# Designing a minibinder for the ferric uptake regulation protein

A tryptophan on a helix of the bacterial ferric uptake regulation protein marks the site studied here, with tyrosines, charged residues and loops nearby. A 68-residue minibinder meets this site with two helices. None of the binders has been made or assayed, so all structures and effects on binding are computed.

Target: MHISKKDIDQRMAHFEQACRKAGAKLTHQRIEIFREVAQTGDHPDAESVYQGVRKRIPTISLDTVYRTLWWLKDMGLITMLGPTRERARFDANLDHHHHFVCKQCGLTQDFYSEEFNSIKPPASLKSIGKAETIQVEAIGLCKQCAST

Starting binder: VSSSSSEMSRRVLEVMRKYARELREARARGDREAAEELESMLLGMYSDFSNRNPELKREMRRILREVI

The predicted pose of the binder on its target:
């Protein structure tokens, strides 16, 4: 998935401001790890982030990458996608959006819907708790998998 | 080739052993917040990497059993 340079710049600016608000140091390692997640809509896993950052910082350790990803999640700068028992994927797109997942090839792609953003929690949730957000995941076959 | 896959497994285990040591130290000094974070990171690493191969999965389980 292609992310425009303008969108990447906006994500990097938000990252920098969030670090200033939290009193966190903007190190080169933190910047490049966040950029690896922010520059793509492909939802990379921890190994993909590590290998990608190594192209620019060959001496970076897996420990540094993993701690930084966890820290970014705790700060709300990225989210972790997928069930707890499955390989985590990371997403730096904080705009209200939803995901399409191809059940055959695993393609995961952002989509935007004002209709889905305005879905109200159904009454059946009242006995469980107060829902603060609702996210939609559309599961099916992508165009390539459907045309075979 | 083999160095890429084998090297990643080695790096994962090295990091997990480091986190296990830090977890023991955090518990010894009573730092509950650090301990909870390290427990979560260890479980997350297992979820992220254990399916790479059976040898790695077995070694990761051994490390987790020692501290969780």
């Amino acid at each position: 998935m292609h992310i425009s340079k303008k969108d990447i710049d906006q994500r990097m600016a938000h990252f920098e401001q969030a670090c200033r608000k939290a009193g966190a140091k903007l190190t080169h390692q933190r910047i490049e790890i966040f950029r690896e997640v922010a520059q793509t809509g492909d939802h990379p896993d921890a190994e993909s982030v590590y290998q990608g950052v190594r192209k620019r910082i060959p001496t970076i350790s897996l420990d540094t990458v993993y701690r930084t990803l966890w820290w970014l999640k705790d700060m709300g700068l990225i989210t972790m996608l997928g069930p707890t028992r499955e390989r985590a994927r990371f997403d730096a797109n904080l705009d209200h959006h939803h995901h399409f997942v191809c059940k055959q090839c695993g393609l995961t792609q952002d989509f935007y819907s004002e209709e889905f953003n305005s879905i109200k929690p159904p009454a059946s949730l009242k006995s469980i708790g107060k829902a603060e957000t609702i996210q939609v995941e559309a599961i099916g076959l992508c165009k390539q998998c459907a045309s075979t | 080739v083999s160095s890429s896959s084998s090297e990643m497994s080695r790096r994962v285990l090295e990091v997990m052993r480091k986190y296990a040591r830090e977890l023991r130290e955090a518990r010894a000094r009573g730092d509950r917040e650090a301990a909870e974070e390290l427990e979560s990171m260890l479980l997350g690493m297992y979820s992220d990497f254990s399916n790479r191969n059976p040898e790695l999965k077995r070694e990761m389980r051994r490390i987790l059993r020692e501290v969780i």

Each step mutates the reference, the best binder so far, and is compared with it. Mutations are always in the binder, and a step is carried forward only where stated.

## Helix 2 and the target's Trp70 face

If p.Ser40Glu is introduced in step 1, predicted binding stays about the same. Serine and glutamate both rest against target Trp70, and the added charge finds no partner.

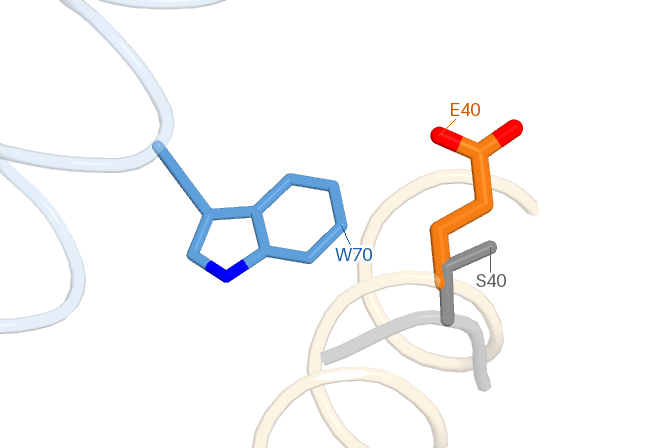
The p.Ser40Glu mutation beside Trp70, with the old side chain gray, the new one orange and target residues blue. Here and below, any dashes link polar atoms that lie close in one sampled model; some don't hold up in repeat predictions, and the text doesn't count them.

When p.Gly44Ala is modeled in step 2, the complex is stabilized, and this variant becomes the reference. Glycine offers only a backbone hydrogen bond to target Tyr66, whereas alanine packs against Trp70, and binder Ser40 gains a hydrogen bond to that ring. The methyl group probably fills a small gap, and alanine also favors a helix.

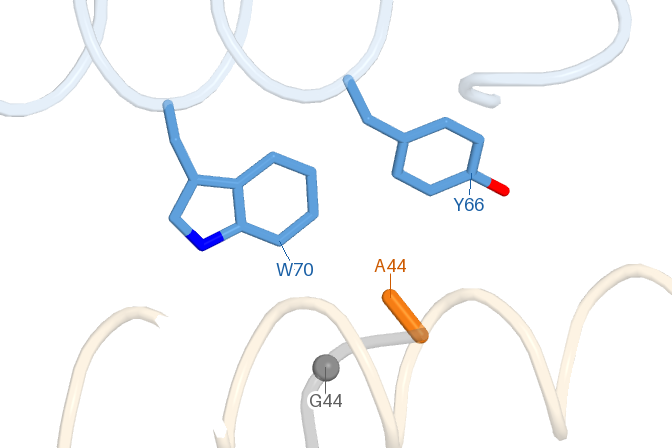
The p.Gly44Ala mutation with target Tyr66 and Trp70.

What p.Met8Leu with p.Met41Asn does to predicted binding in step 3 is reduce it sharply. In helix 1, Leu8 only grazes target Tyr50, where methionine packed. The short, polar Asn41 leaves target Trp70 for Tyr66, and binder Ala44 loses Trp70 too. Either mutation could be responsible.

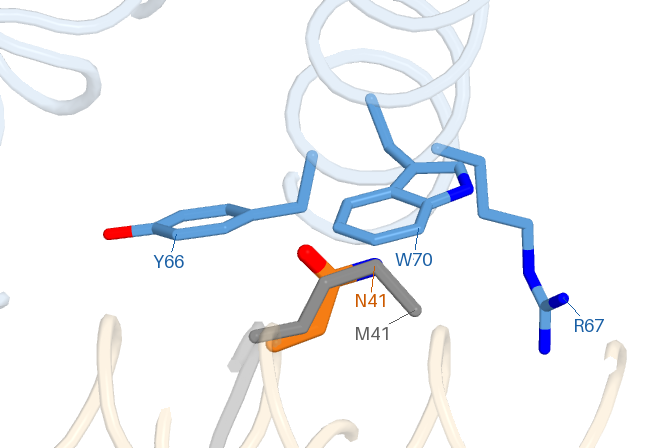
The p.Met41Asn mutation with target Tyr66, Arg67 and Trp70.

Carrying p.Met41Leu and p.Arg52Lys in step 4, the binder is predicted to bind worse than the reference. Leu41 still meets target Trp70, but the salt bridge from binder position 52 moves from target Glu47 to Asp45, and the pose shifts. Even conservative replacements can reseat a binder.

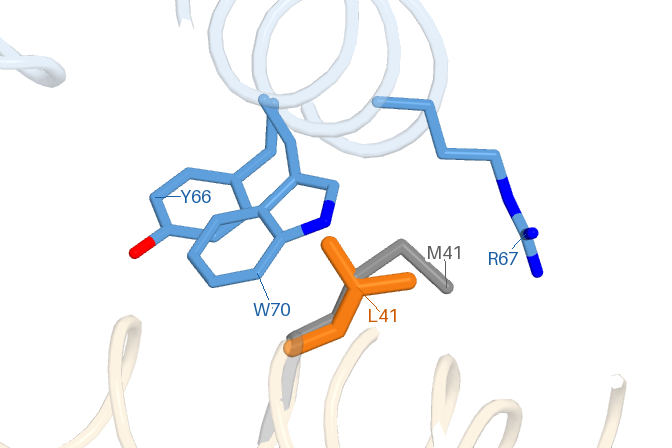
The p.Met41Leu mutation with target Tyr66, Arg67 and Trp70, the old binder laid onto the new pose.

The step 5 pair, p.Val12Gly and p.Met41Pro, weakens modeled binding. Position 12 hardly reaches target Leu62 in either form, and Pro41 keeps contact with Trp70, although binder Ser40 loses its hydrogen bond there. Glycine and proline both tend to destabilize helices, which may matter more than the contacts.

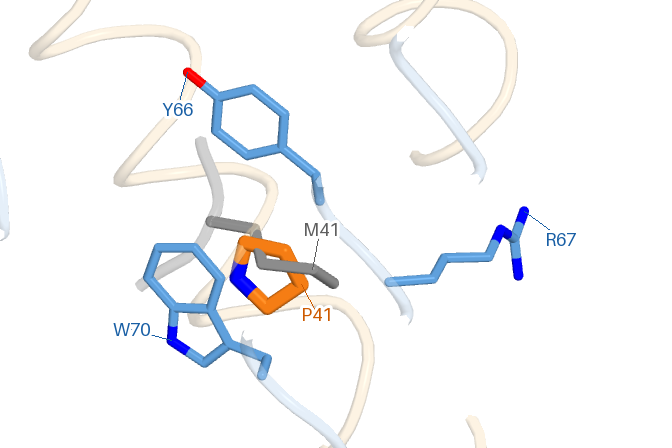
The p.Met41Pro mutation with target Tyr66, Arg67 and Trp70.

## The target's loops and the flanking contacts

If p.Asp48Ser is introduced in step 6, predicted binding weakens greatly. Asp48, in helix 2, hydrogen-bonds to target Tyr66 and, through its own backbone, to Arg87. Serine makes no lasting contact, which suggests that this position anchors the helix despite the like charge of target Asp45.

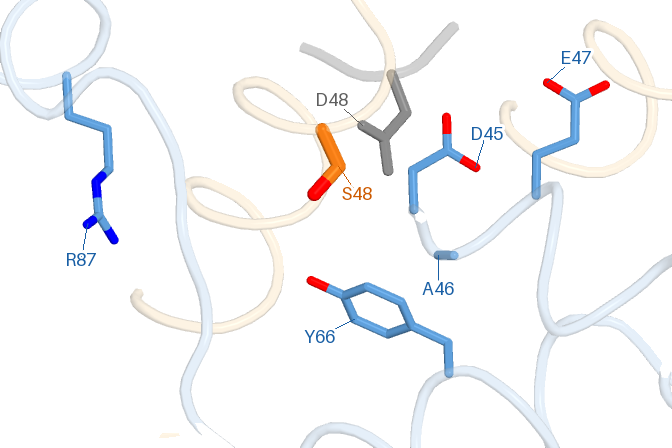
The p.Asp48Ser mutation with target Asp45, Glu47, Tyr66 and Arg87.

When p.Glu22Asp and p.Ala44Val are modeled in step 7, the complex is destabilized. Asp22 preserves the salt bridge to target Arg67, and Val44 reaches Ala88 as well as Trp70. The contacts do not explain the loss, though both new residues suit a helix less well.

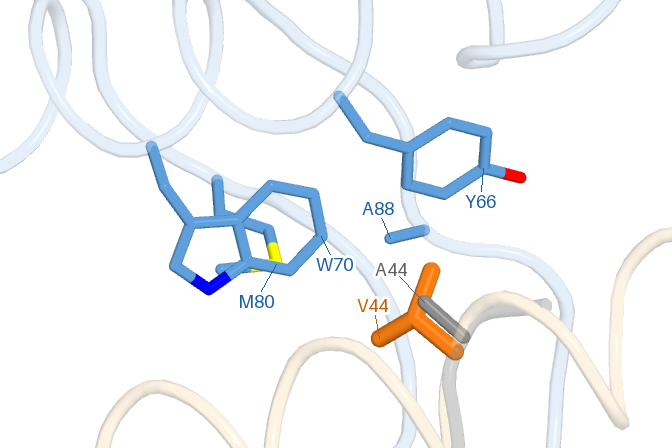
The p.Ala44Val mutation with target Tyr66, Trp70, Met80 and Ala88.

What p.Arg11Glu with p.Asp48Glu does to predicted binding in step 8 is improve it, giving a new reference. Arg11 scarcely touched target Tyr50, while Glu11 hydrogen-bonds to it and to the backbone of Leu62. Glu48 gives up the Tyr66 bond but packs against target Asp45, Glu47 and Arg87 and bonds to the Glu47 backbone. These contacts apparently outweigh repulsion between the acids, but the credit cannot be divided.

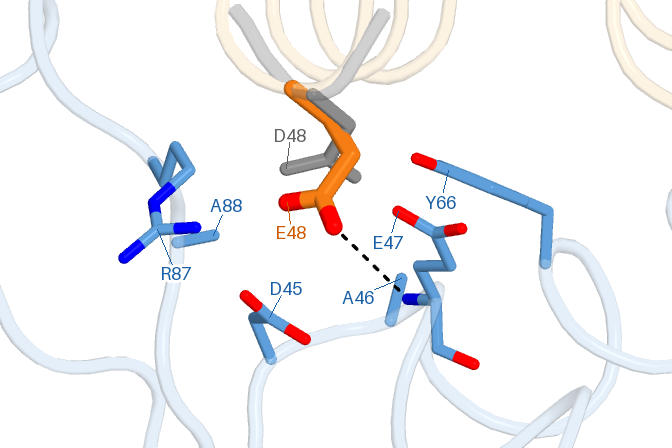
The p.Asp48Glu mutation with target Asp45, Glu47, Tyr66 and Arg87.

Carrying p.Ser3Asp, p.Met8Trp, p.Glu37Arg and p.Phe49Lys in step 9, the binder is expected to bind far worse. Asp3 drops a hydrogen bond to target Arg54, and Lys49 trades packing on Glu47, Leu62 and Tyr66 for a place beside the like-charged Arg87. The pose shifts, and neither Trp8 reaching target Leu62 nor Arg37 pairing with Asp74 compensates.

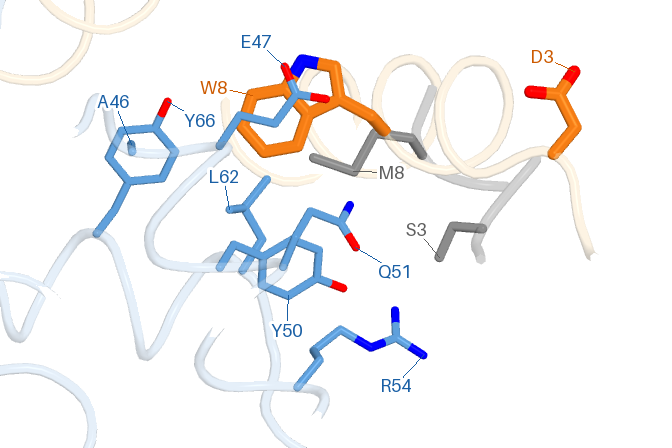
The p.Met8Trp and p.Ser3Asp mutations with target Glu47, Tyr50, Arg54 and Leu62.

The two amide mutations of step 10, p.Glu11Gln and p.Met41Gln, greatly weaken predicted binding. Gln11 keeps the hydrogen bond to target Tyr50 but loses the one to the Leu62 backbone, where a carboxylate may be the better acceptor. Gln41 retains target Trp70 but no longer packs against Arg67.

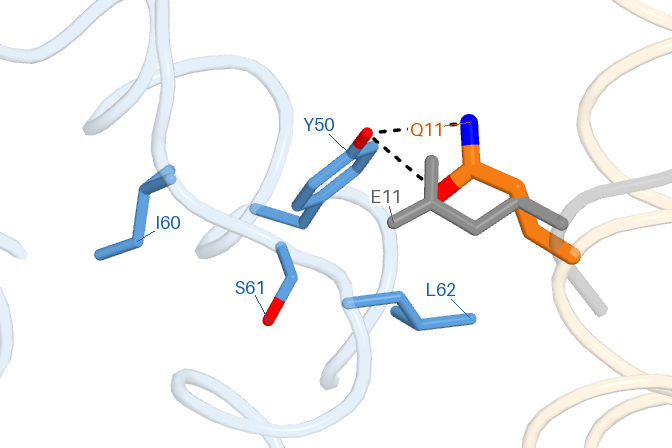
The p.Glu11Gln mutation with target Tyr50, Ser61 and Leu62.

If p.Met45Leu and p.Glu48Ser are introduced in step 11, modeled binding falls steeply. Leu45 still packs against target Tyr66, but Ser48 forfeits the glutamate's contacts and only brushes Ala88. As in step 6, serine seems too short to hold this position.

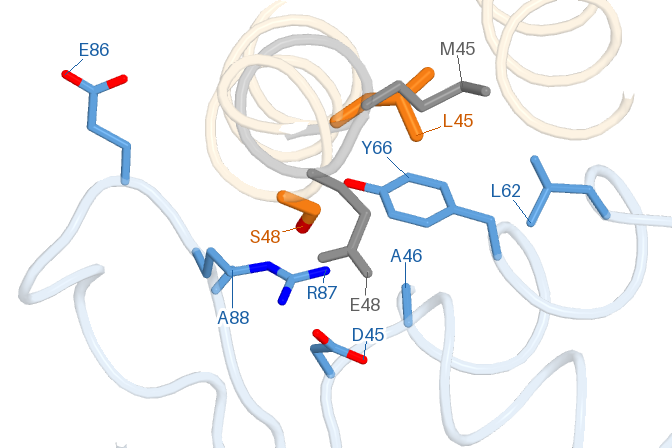
The p.Glu48Ser and p.Met45Leu mutations with target Asp45, Tyr66, Arg87 and Ala88.

When p.Lys18Met and p.Glu48Trp are modeled in step 12, the complex is destabilized. Met18 touches target Asp63 but cannot form lysine's salt bridge. Trp48 leaves the polar site for a largely hydrophobic patch including target Tyr66, Leu69, Met80 and Phe90. The broader packing apparently fails to repay the lost polar bonds.

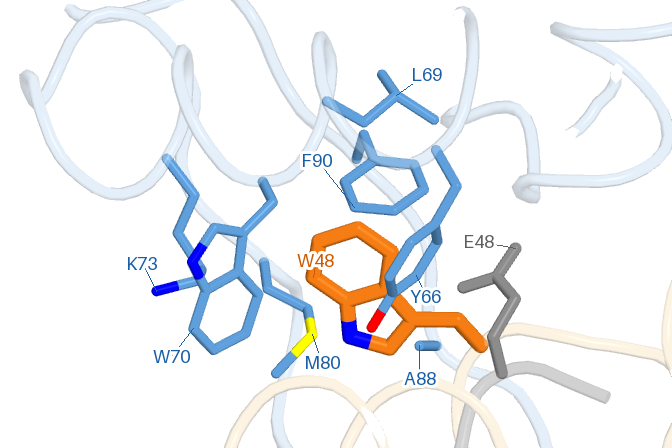
The p.Glu48Trp mutation with target Tyr66, Leu69, Trp70, Met80 and Phe90, the old binder laid onto the new pose.

What p.Val12Phe, p.Ser40Ala, p.Glu48Arg and p.Phe49Tyr together do to predicted binding in step 13 is reduce it severely. The variant has no reliable placement, so its contacts cannot be read. It removes the serine hydroxyl that bonded to target Trp70 and reverses the charge at binder position 48, but no single cause is isolated.

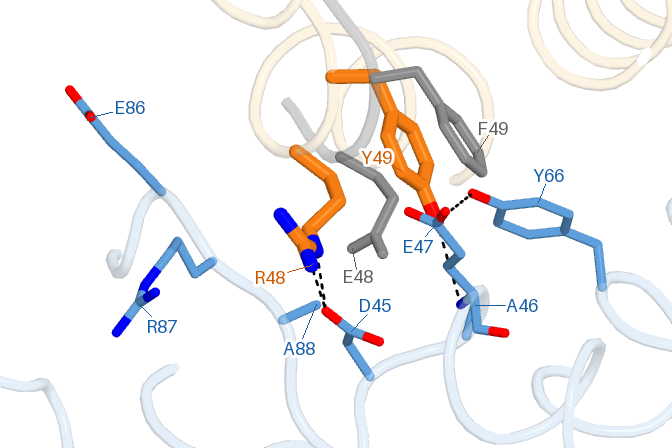
The p.Glu48Arg and p.Phe49Tyr mutations with target Asp45, Glu47, Tyr66 and Arg87.

Carrying p.Val15Lys and p.Glu48Leu in step 14, the binder is predicted to bind far worse, again with an uncertain pose. Lysine may be too large where valine packed against target Asp63, and the side chain of leucine cannot hydrogen-bond as glutamate does.

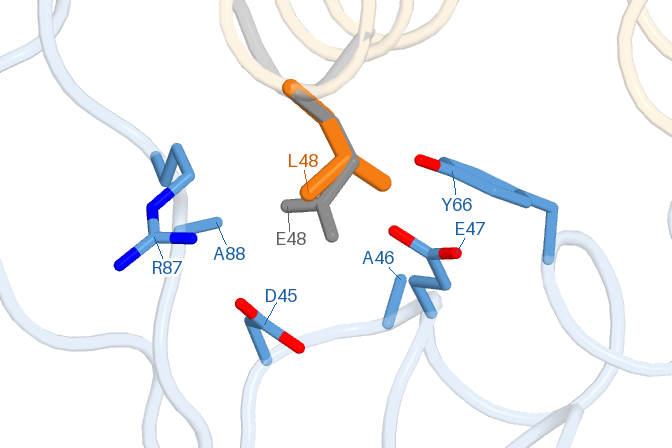
The p.Glu48Leu mutation with target Asp45, Glu47 and Arg87, the variant laid onto the earlier design's pose.

## Around the target's Asp63, Tyr50 and Glu47

The step 15 set, p.Val15Thr, p.Tyr19Trp, p.Glu37Met and p.Ser47Ala, strengthens predicted binding and becomes the reference. Thr15 packs against target Asp63 as valine did. Trp19 keeps a hydrogen bond to Asp63 and moves its packing from Asp63 and Arg67 to Tyr66. Met37 removes a like charge near target Asp74, and Ala47 settles on Glu86, which serine only skimmed. Any of these may contribute.

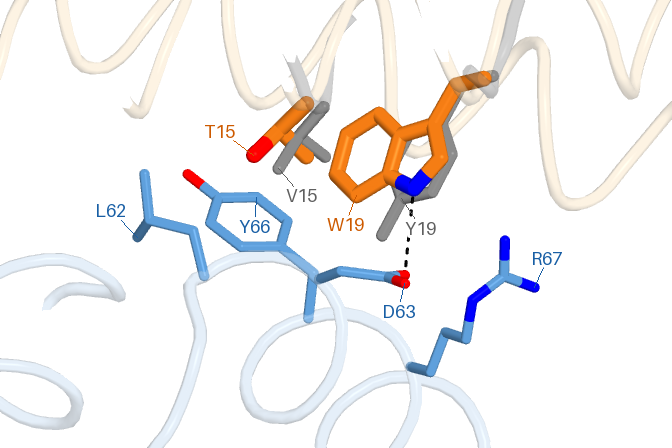
The p.Tyr19Trp and p.Val15Thr mutations with target Leu62, Asp63, Tyr66 and Arg67.

If p.Met8Leu, p.Arg10Ala, p.Ser40Glu and p.Asn51Gly are introduced in step 16, predicted binding hardly changes. Binder positions 10 and 51 make no steady contact, Leu8 keeps target Tyr50, and Glu40 adds a salt bridge to Lys73 without evident benefit. The tolerance of leucine here points to Asn41 as the likelier cause in step 3.

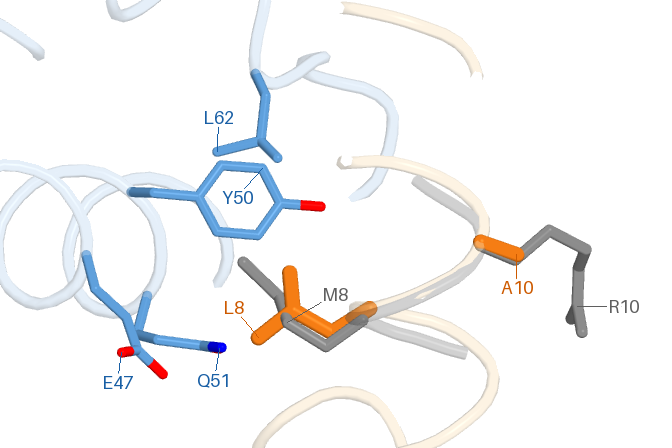
The p.Met8Leu and p.Arg10Ala mutations with target Glu47, Tyr50, Gln51 and Leu62.

When p.Met8Val and p.Trp19Arg are modeled in step 17, the complex is strongly destabilized. The shorter Val8 loses target Tyr50. Arg19 forms a salt bridge with target Asp63, but gives up aromatic packing on Tyr66 and brings positive charge close to Arg67, probably a poor exchange.

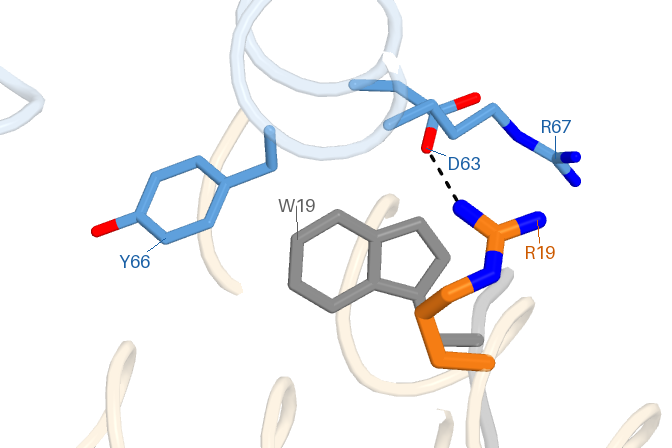
The p.Trp19Arg mutation with target Asp63, Tyr66 and Arg67.

What p.Met8Gln, p.Val12Ile, p.Met41Ser and p.Ala47Gly do to predicted binding in step 18 is reduce it drastically, leaving no dependable pose. A plausible cause is the loss of nonpolar side chains against target Tyr50, Trp70 and Glu86.

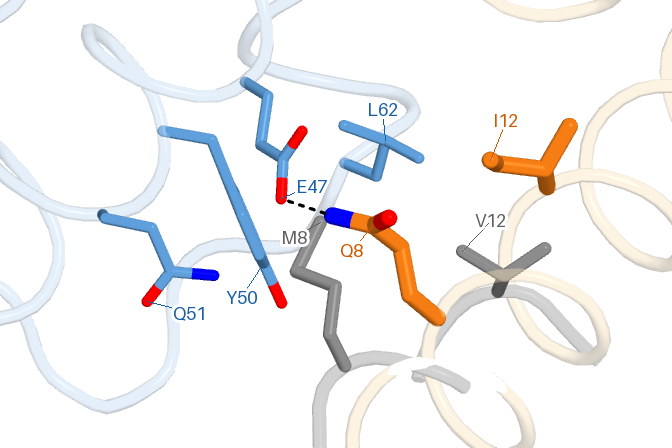
The p.Met8Gln and p.Val12Ile mutations with target Glu47, Tyr50, Gln51 and Leu62.

Carrying p.Glu11Lys and p.Glu48Arg in step 19, the binder is expected to bind far worse. Lys11 hydrogen-bonds to target Tyr50 but loses Leu62 and approaches the like-charged Arg54. Arg48 forms salt bridges with target Asp45 and Glu47, yet loses the backbone bond and lies near Arg87. Pairing opposite charges is evidently not enough.

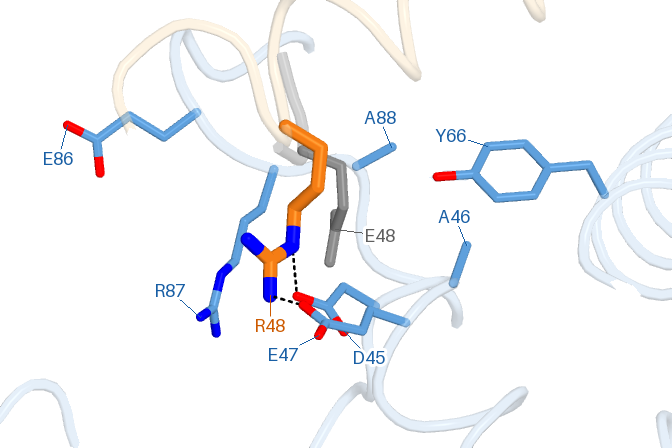
The p.Glu48Arg mutation with target Asp45, Glu47 and Arg87.

## What the target wants from a binder

The best design is that of step 15, which also retains the mutations of steps 2 and 8. It is predicted to bind far better than the starting binder, with a confidently modeled interface.

Final binder: VSSSSSEMSREVLETMRKWARELREARARGDREAAEMLESMLLAMYAEFSNRNPELKREMRRILREVI

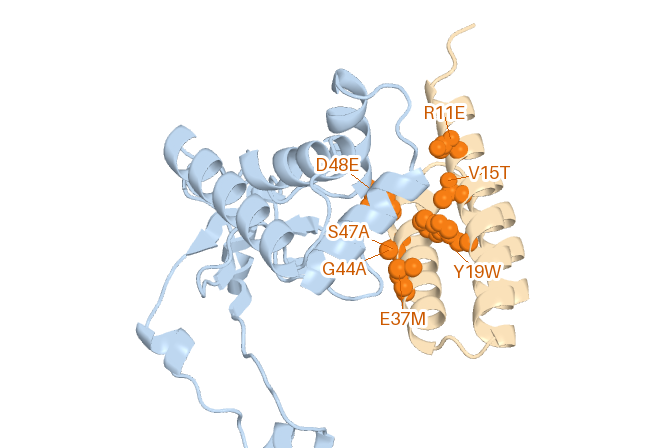
The final complex, with the target pale blue, the binder pale orange and side chains that differ from the start as orange spheres.

The predictions favor nonpolar cover for the target's Leu62, Tyr66 and Trp70, supplied by binder Trp19, Met41, Met45 and a small Ala44. Every variant replacing Met41 fares worse, though each carries other mutations. Binder position 8 appears to need methionine or leucine against target Tyr50, while compact residues at 15 and 47 meet target Asp63 and Glu86, and Phe49 rests on Glu47.

The favored polar residues are glutamates at binder positions 11 and 48, which hydrogen-bond to the target backbone at Leu62 and Glu47. Binder Lys18, Glu22 and Arg52 add salt bridges to target Asp63, Arg67 and Glu47. Position 40 accepts serine or glutamate.

The predictions argue against serine at binder position 48 most directly. With less certainty, because the mutations come in groups, they disfavor other non-acidic residues there, positive charge at 11, 15, 19 or 49, and helix-breaking residues at the interface.